Scientist: The target is a bacterial CGNR zinc finger domain-containing protein.

Target sequence: MRIESLYSHLSDHLFINFLNTIRHEYDQTTDILEKKDVDEWFSLMKDEQLLTDRQIEKLKEAPVSIHELQSFRDRWRTYLQHSSNELPIDELERSTKETPLSFELSSGSLVPVPHRGGTDGFLSLLSFLMLQAYENSTFSKVKNCDNPTCLALFVDKKGKRKWCSMKVCGNRVKAQKHYDKKKAES

Starting minibinder: MREVLREYGVEEEKVEKVVEVIKRYLKENGLPGPGSPVFSFFSSKDAYVKFLMKAIKDPSSLSKEERKFLKKNKNSVYILRYYIKKALGI

Backbone model:
């Protein structure tokens, strides 16, 4: 199964696609970080123009700990679930201070490149992008899909989006309502 | 916690593995004690573990209130359920 088929939708934000590496569908939870090689995920992010060849080349210079990536993902998903709590932005700042980034020009754009590869480099790059999203108010617009069994996160730019994908979760909620109505009439 | 796991048929050889999974997840996700969303709804760790085991093995036995908790806290519940199921080999 291709890695892109494991997503209900792809975001134009790298950190959203990373947080969505865990998916719940039809009473099954799938962890993409365990099911697929992380290099395949990097390749998907390149195809989505969210990572460059230079960044991926750097990240591959050292091993990636799947457990550390899962831990970061699961913590930040939990922080986002409790919207009334103060977000621990200091964690992101510490990551970028412990693994600094340089900025390189590529095709007229500044590209952040971590000083180390592997886990530390990836989490520093991710933390930098999340700090940017916090600064420009994008991070505060992150929402969970309204489908009660879907874990997908998305950026709700206008405050009116209910589903990660109408085709996927909008249709499932309609189908579930029809089923529940039919069962109740039995 | 161990008694509840045994009550739901967790093999003795897997009990400590499941206990470690639950404790690590709760610690890493800031759910260690009083005032957390878990303990504002559940009266004890055992009540929470019983809820998790029902969600895994007999979801139809969840109360209306437990189903509401699941929907409101779906992220943490489904992820922890996933890790417990892995520890059980299911």

All structures and binding outcomes here are computed predictions, not measurements.

What happens with K72L and K85R, both in the binder's fifth helix?

Colleague: Predicted affinity is essentially unchanged, so the starting design remains the parent. The lysines only graze the target, K72 at Q81 and K85 at D27, and neither replacement makes a lasting contact. Both positions seem peripheral.

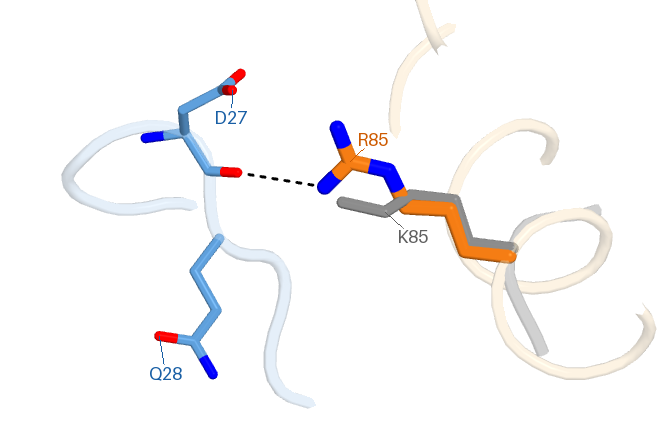
K85R near target D27 and Q28, with the old side chain gray, the new one orange and target residues blue. Only one of the repeated predictions is pictured each time, with dashes for its possible hydrogen bonds; the text goes by what most predictions agree on, which may be fewer bonds.

Scientist: What about Y83Q, in the same helix?

Colleague: It ranks lower. The tyrosine hydrogen-bonds to target R73 and D74 and rests against D74. Glutamine keeps only the bond to D74, which suggests that the ring's surface and longer reach matter.

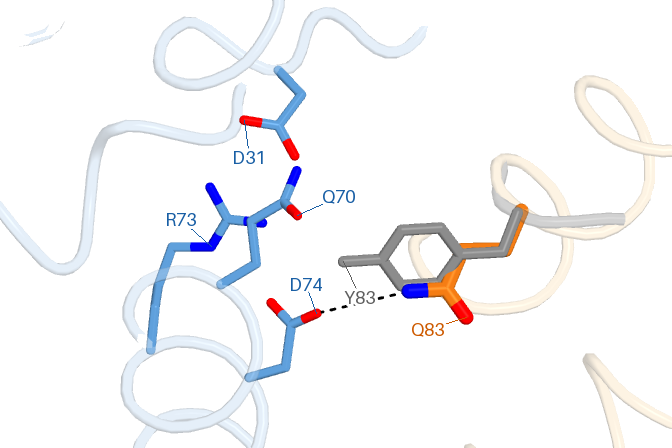
Y83Q with target Q70, R73 and D74.

Scientist: And N75P, earlier in that helix?

Colleague: That substitution is predicted to weaken binding. N75 hydrogen-bonds to target R77 and, through its own backbone, to target Q81. Proline touches both but bonds to neither. It lacks a polar side chain and a backbone NH, a plausible reason for the loss.

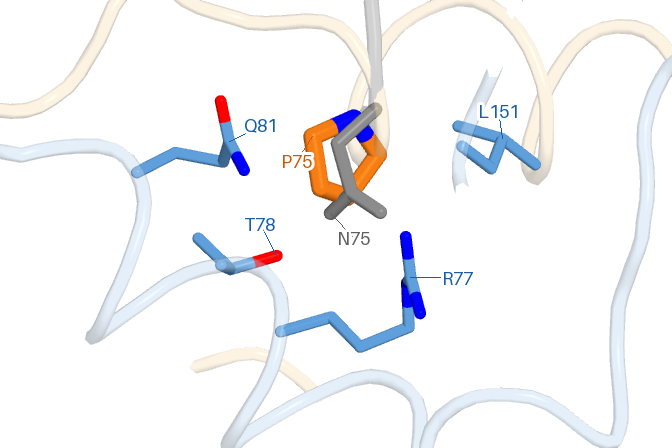
N75P with target R77, T78 and Q81.

Scientist: Suppose N75P comes together with Y78L?

Colleague: This candidate also ranks below the parent. Proline again gives up the hydrogen bonds. Binder Y78 lies against target H24, T149 and L151, and the smaller leucine misses T149. Since N75P is unfavorable alone, the leucine's share is unclear.

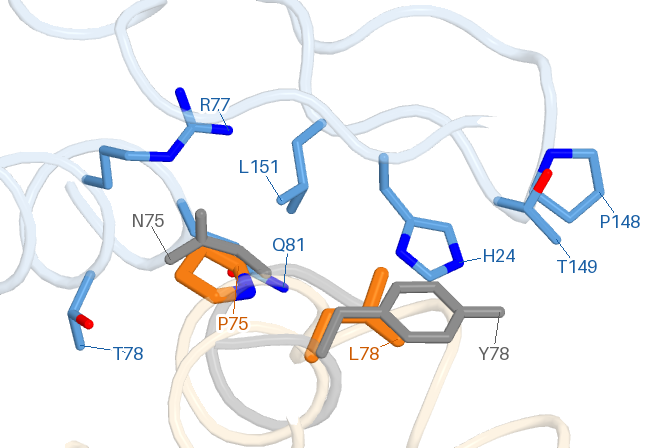
Y78L and N75P with target H24, R77, Q81, T149 and L151.

Scientist: How does N73K fare, also in helix 5?

Colleague: It ranks about level, and the parent stays. The asparagine just brushes target Q81 and H82, and lysine brushes only H82. A positive charge at this edge appears to add little.

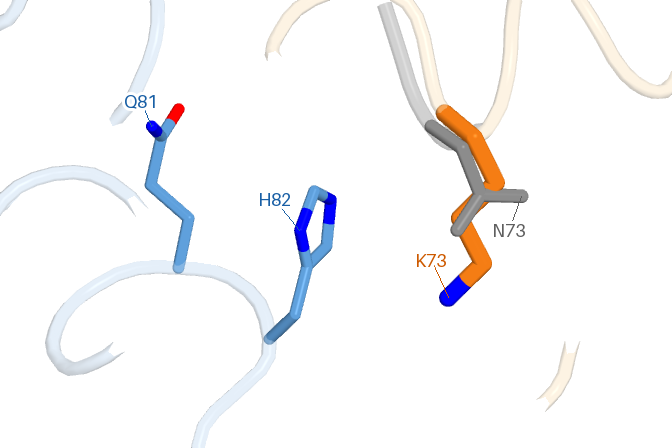
N73K beside target Q81 and H82.

Scientist: What do Y83H and K86V do together?

Colleague: Predicted affinity is lower. Histidine keeps the hydrogen bond to target D74 but loses the one to R73. Valine, short and uncharged, cannot replace the salt bridge from binder K86 to target E34. Either loss could contribute.

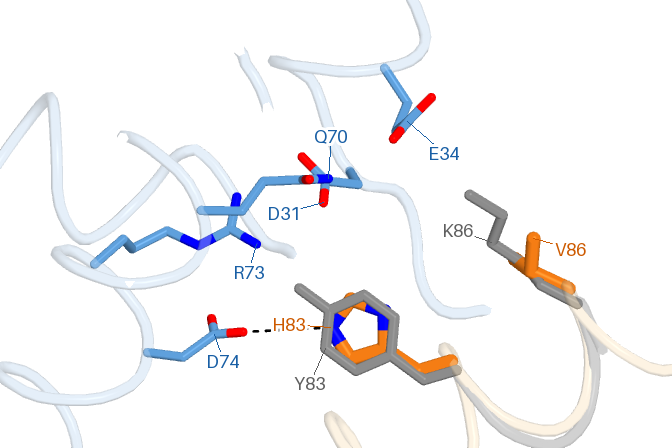
Y83H and K86V with target E34, R73 and D74.

Scientist: And Y83R alone?

Colleague: It is predicted to weaken binding. Arginine forms a salt bridge with target D74, but the tyrosine's close fit there and its bond to target R73 disappear. Charge pairing apparently cannot make up for them, perhaps partly because R73 is also positive.

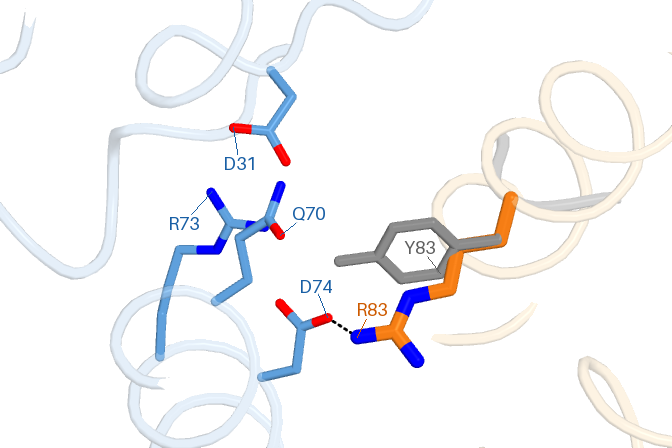
Y83R with target Q70, R73 and D74.

Scientist: What about P37F in helix 3, with K45E in helix 4?

Colleague: The pair ranks higher and becomes the parent. P37 touches target H82, whereas the phenylalanine has no consistent contact in this model, and position 45 has none before or after. Binder Y83 now also meets target Q70, but the contacts don't clearly explain the gain or assign it to either substitution.

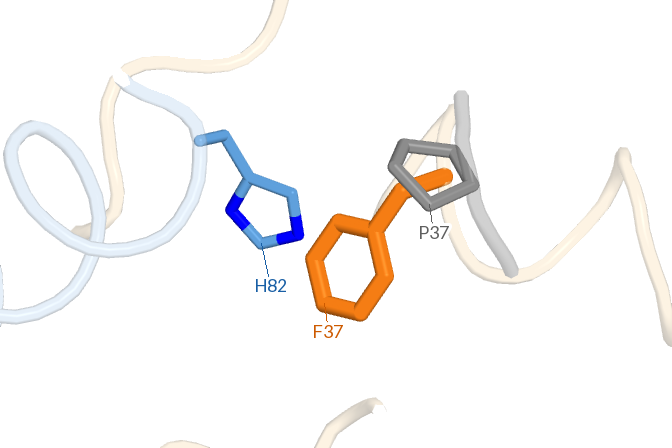
P37F beside target H82.

Scientist: On that parent, how do G30W, in a loop, and Y83T fare?

Colleague: Predicted affinity is much lower. Position 30 stays off the target either way. The short threonine loses all the tyrosine's contacts with target Q70, R73 and D74. That probably hurts, though replacing a flexible glycine with bulky tryptophan may also strain the loop.

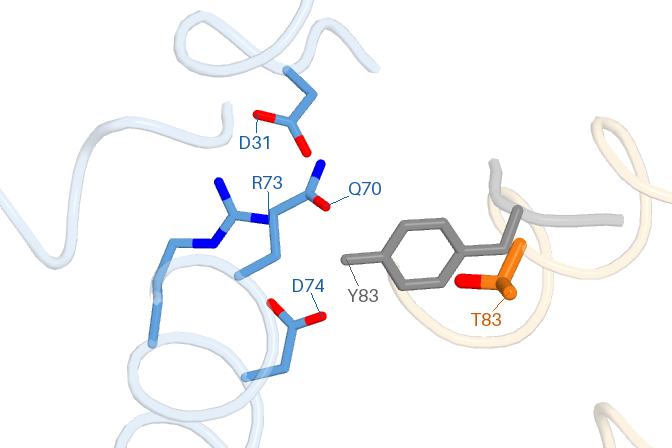
Y83T with target Q70, R73 and D74.

Scientist: And R24L in helix 2, combined with Y78Q?

Colleague: This candidate ranks lower. Binder R24 leans on target H67, which leucine hardly reaches. At position 78, glutamine retains target L151 but loses H24 and T149. Both replacements cover less of the target, so either may be responsible.

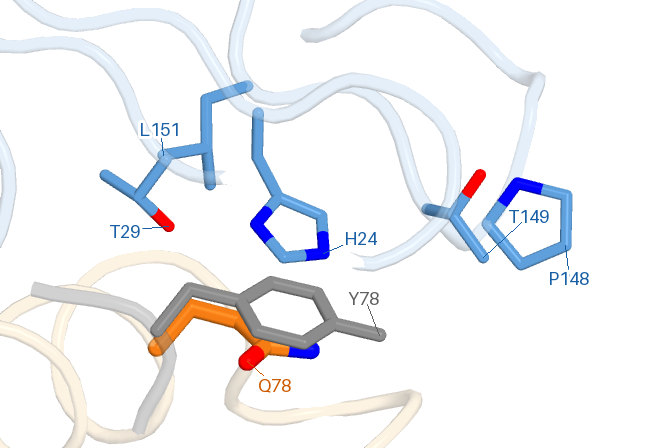
Y78Q with target H24, T149 and L151.

Scientist: What does S76N do in helix 5?

Colleague: It is predicted to strengthen binding, and it is carried forward. In the parent, the serine has no stable partner. Asparagine reaches farther and hydrogen-bonds to target T78, whose hydroxyl suits an amide. That bond is a likely source of the gain, although neighboring contacts shift too.

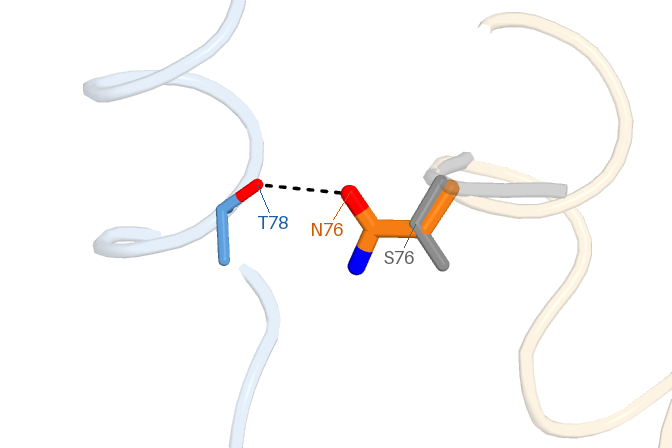
S76N beside target T78.

Scientist: What about E28K in helix 2, with R81L in helix 5?

Colleague: Together they rank far lower. Lysine settles against target S71, which the glutamate only skims. Leucine, however, loses binder R81's salt bridge to target D27 and its hydrogen bond to that residue's backbone. I suspect this loss, but the charge reversal at 28 could matter as well.

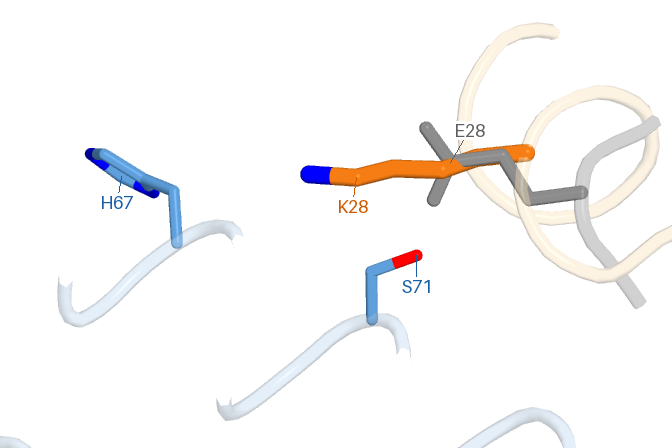
E28K with target H67 and S71.

Scientist: And Y78H with Y82N, a helical turn apart?

Colleague: They are predicted to weaken binding substantially. Histidine keeps target H24 and L151 but loses T149. Asparagine at 82 keeps target T29 but loses D31. Broad tyrosine rings seem to cover this largely strand-built surface better, although the two effects cannot be separated.

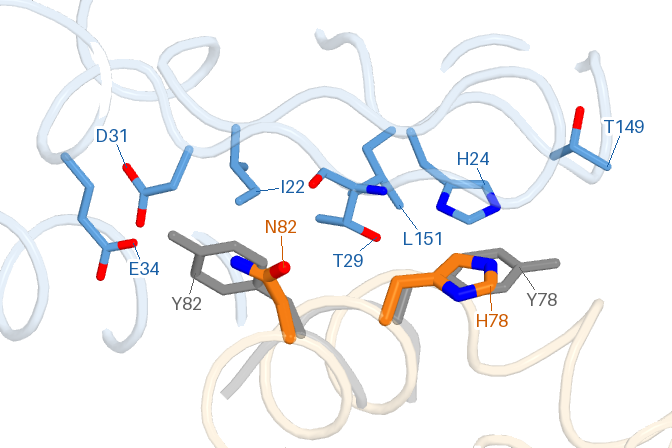
Y78H and Y82N with target H24, T29, D31, T149 and L151.

Scientist: How does K74R compare, in the same helix?

Colleague: Predicted affinity hardly moves, so the parent keeps lysine. Binder K74 hydrogen-bonds to target N144 and the backbone of C145, N147 and C150. Arginine preserves these, adds a bond to the backbone of target P148, and touches T149. Either positive tip seems to suit the loop's carbonyl oxygens, and the extra contacts bring no evident benefit.

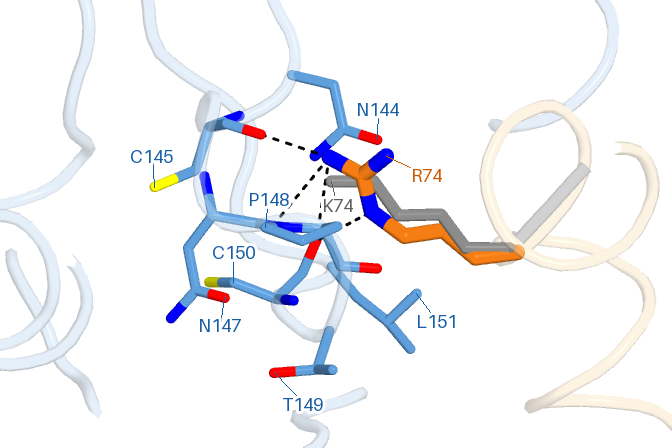
K74R with target N144, C145, N147, P148, T149 and C150.

Scientist: What happens with E28Y and Y83K?

Colleague: Predicted affinity is far lower. The new tyrosine at 28 lies against target R75, where glutamate makes only glancing contact. Lysine at 83 trades hydrogen bonds to target R73 and D74 for a salt bridge with D74. This echoes Y83R, though E28Y may share the cost.

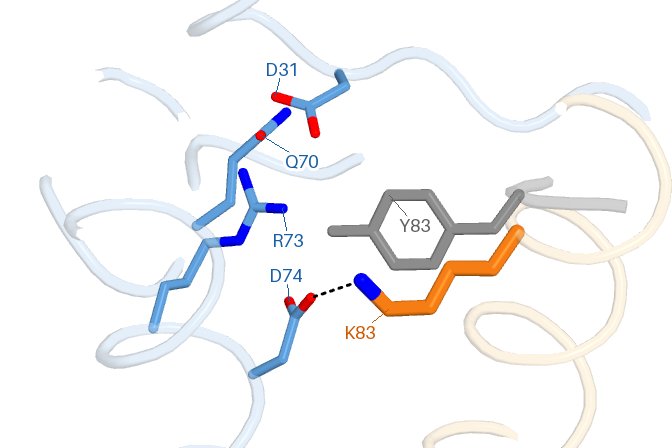
Y83K with target Q70, R73 and D74.

Scientist: And N29K, in helix 2?

Colleague: It ranks lower. N29 hydrogen-bonds to target T78 and the backbone of R75. Lysine keeps the T78 bond, shifts the backbone bond to target D74, and touches more of that helix. Meanwhile, binder Y25 loses target D74, and binder K74 loses target N144. The compact, neutral amide may fit better beside the positive R75.

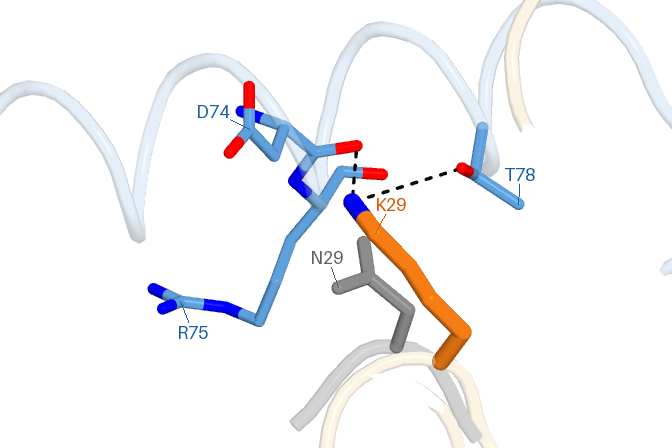
N29K with target D74, R75 and T78.

Scientist: What about the loop substitutions P32D and G33E?

Colleague: Predicted affinity is higher, and both are kept. Neither position holds a contact with the target before or after. Elsewhere, binder F37 now meets target H82, and binder K86 lies against target E34. The loop's shape or added negative charge might help indirectly, but the contacts leave the cause open.

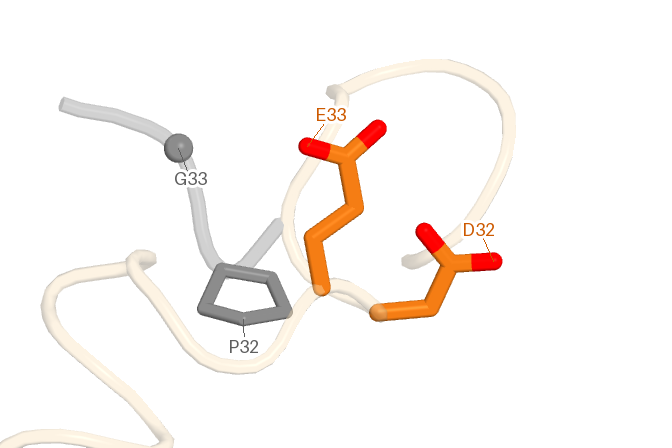
P32D and G33E, with the old binder laid onto the new pose and no target residue close enough to draw.

Scientist: Which design comes out best overall?

Colleague: That one, which ranks far higher than the start and has a confidently predicted interface. It carries P32D, G33E, P37F, K45E and S76N.

Its sequence: MREVLREYGVEEEKVEKVVEVIKRYLKENGLDEPGSFVFSFFSSEDAYVKFLMKAIKDPSSLSKEERKFLKKNKNNVYILRYYIKKALGI

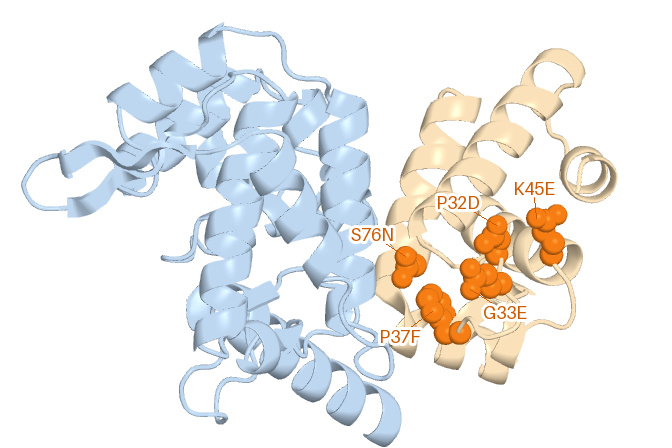
The final complex, with the target pale blue, the binder pale orange and side chains that differ from the start as orange spheres.

Scientist: So what does this target want from a binder?

Colleague: The predictions favor an interface carried by helix 5, supported by helix 2. They favor tyrosine at binder position 83, reaching target R73 and D74, and compact amides at binder 29, 75 and 76, bonding along the target's stretch from R75 to Q81. Binder 74 takes lysine or arginine against the target loop from C145 to C150.

With less certainty, because these changed only in pairs, they favor tyrosines at binder 78 and 82 over the target's strands, and positive residues at binder 81 and 86 opposite target D27 and E34. The acidic loop and the F37/E45 pair are also favored, for unclear reasons.

They argue against proline at binder 75, lysine at 29, shrinking the interface tyrosines, removing the charged pairs, or trading Y83 for a salt bridge.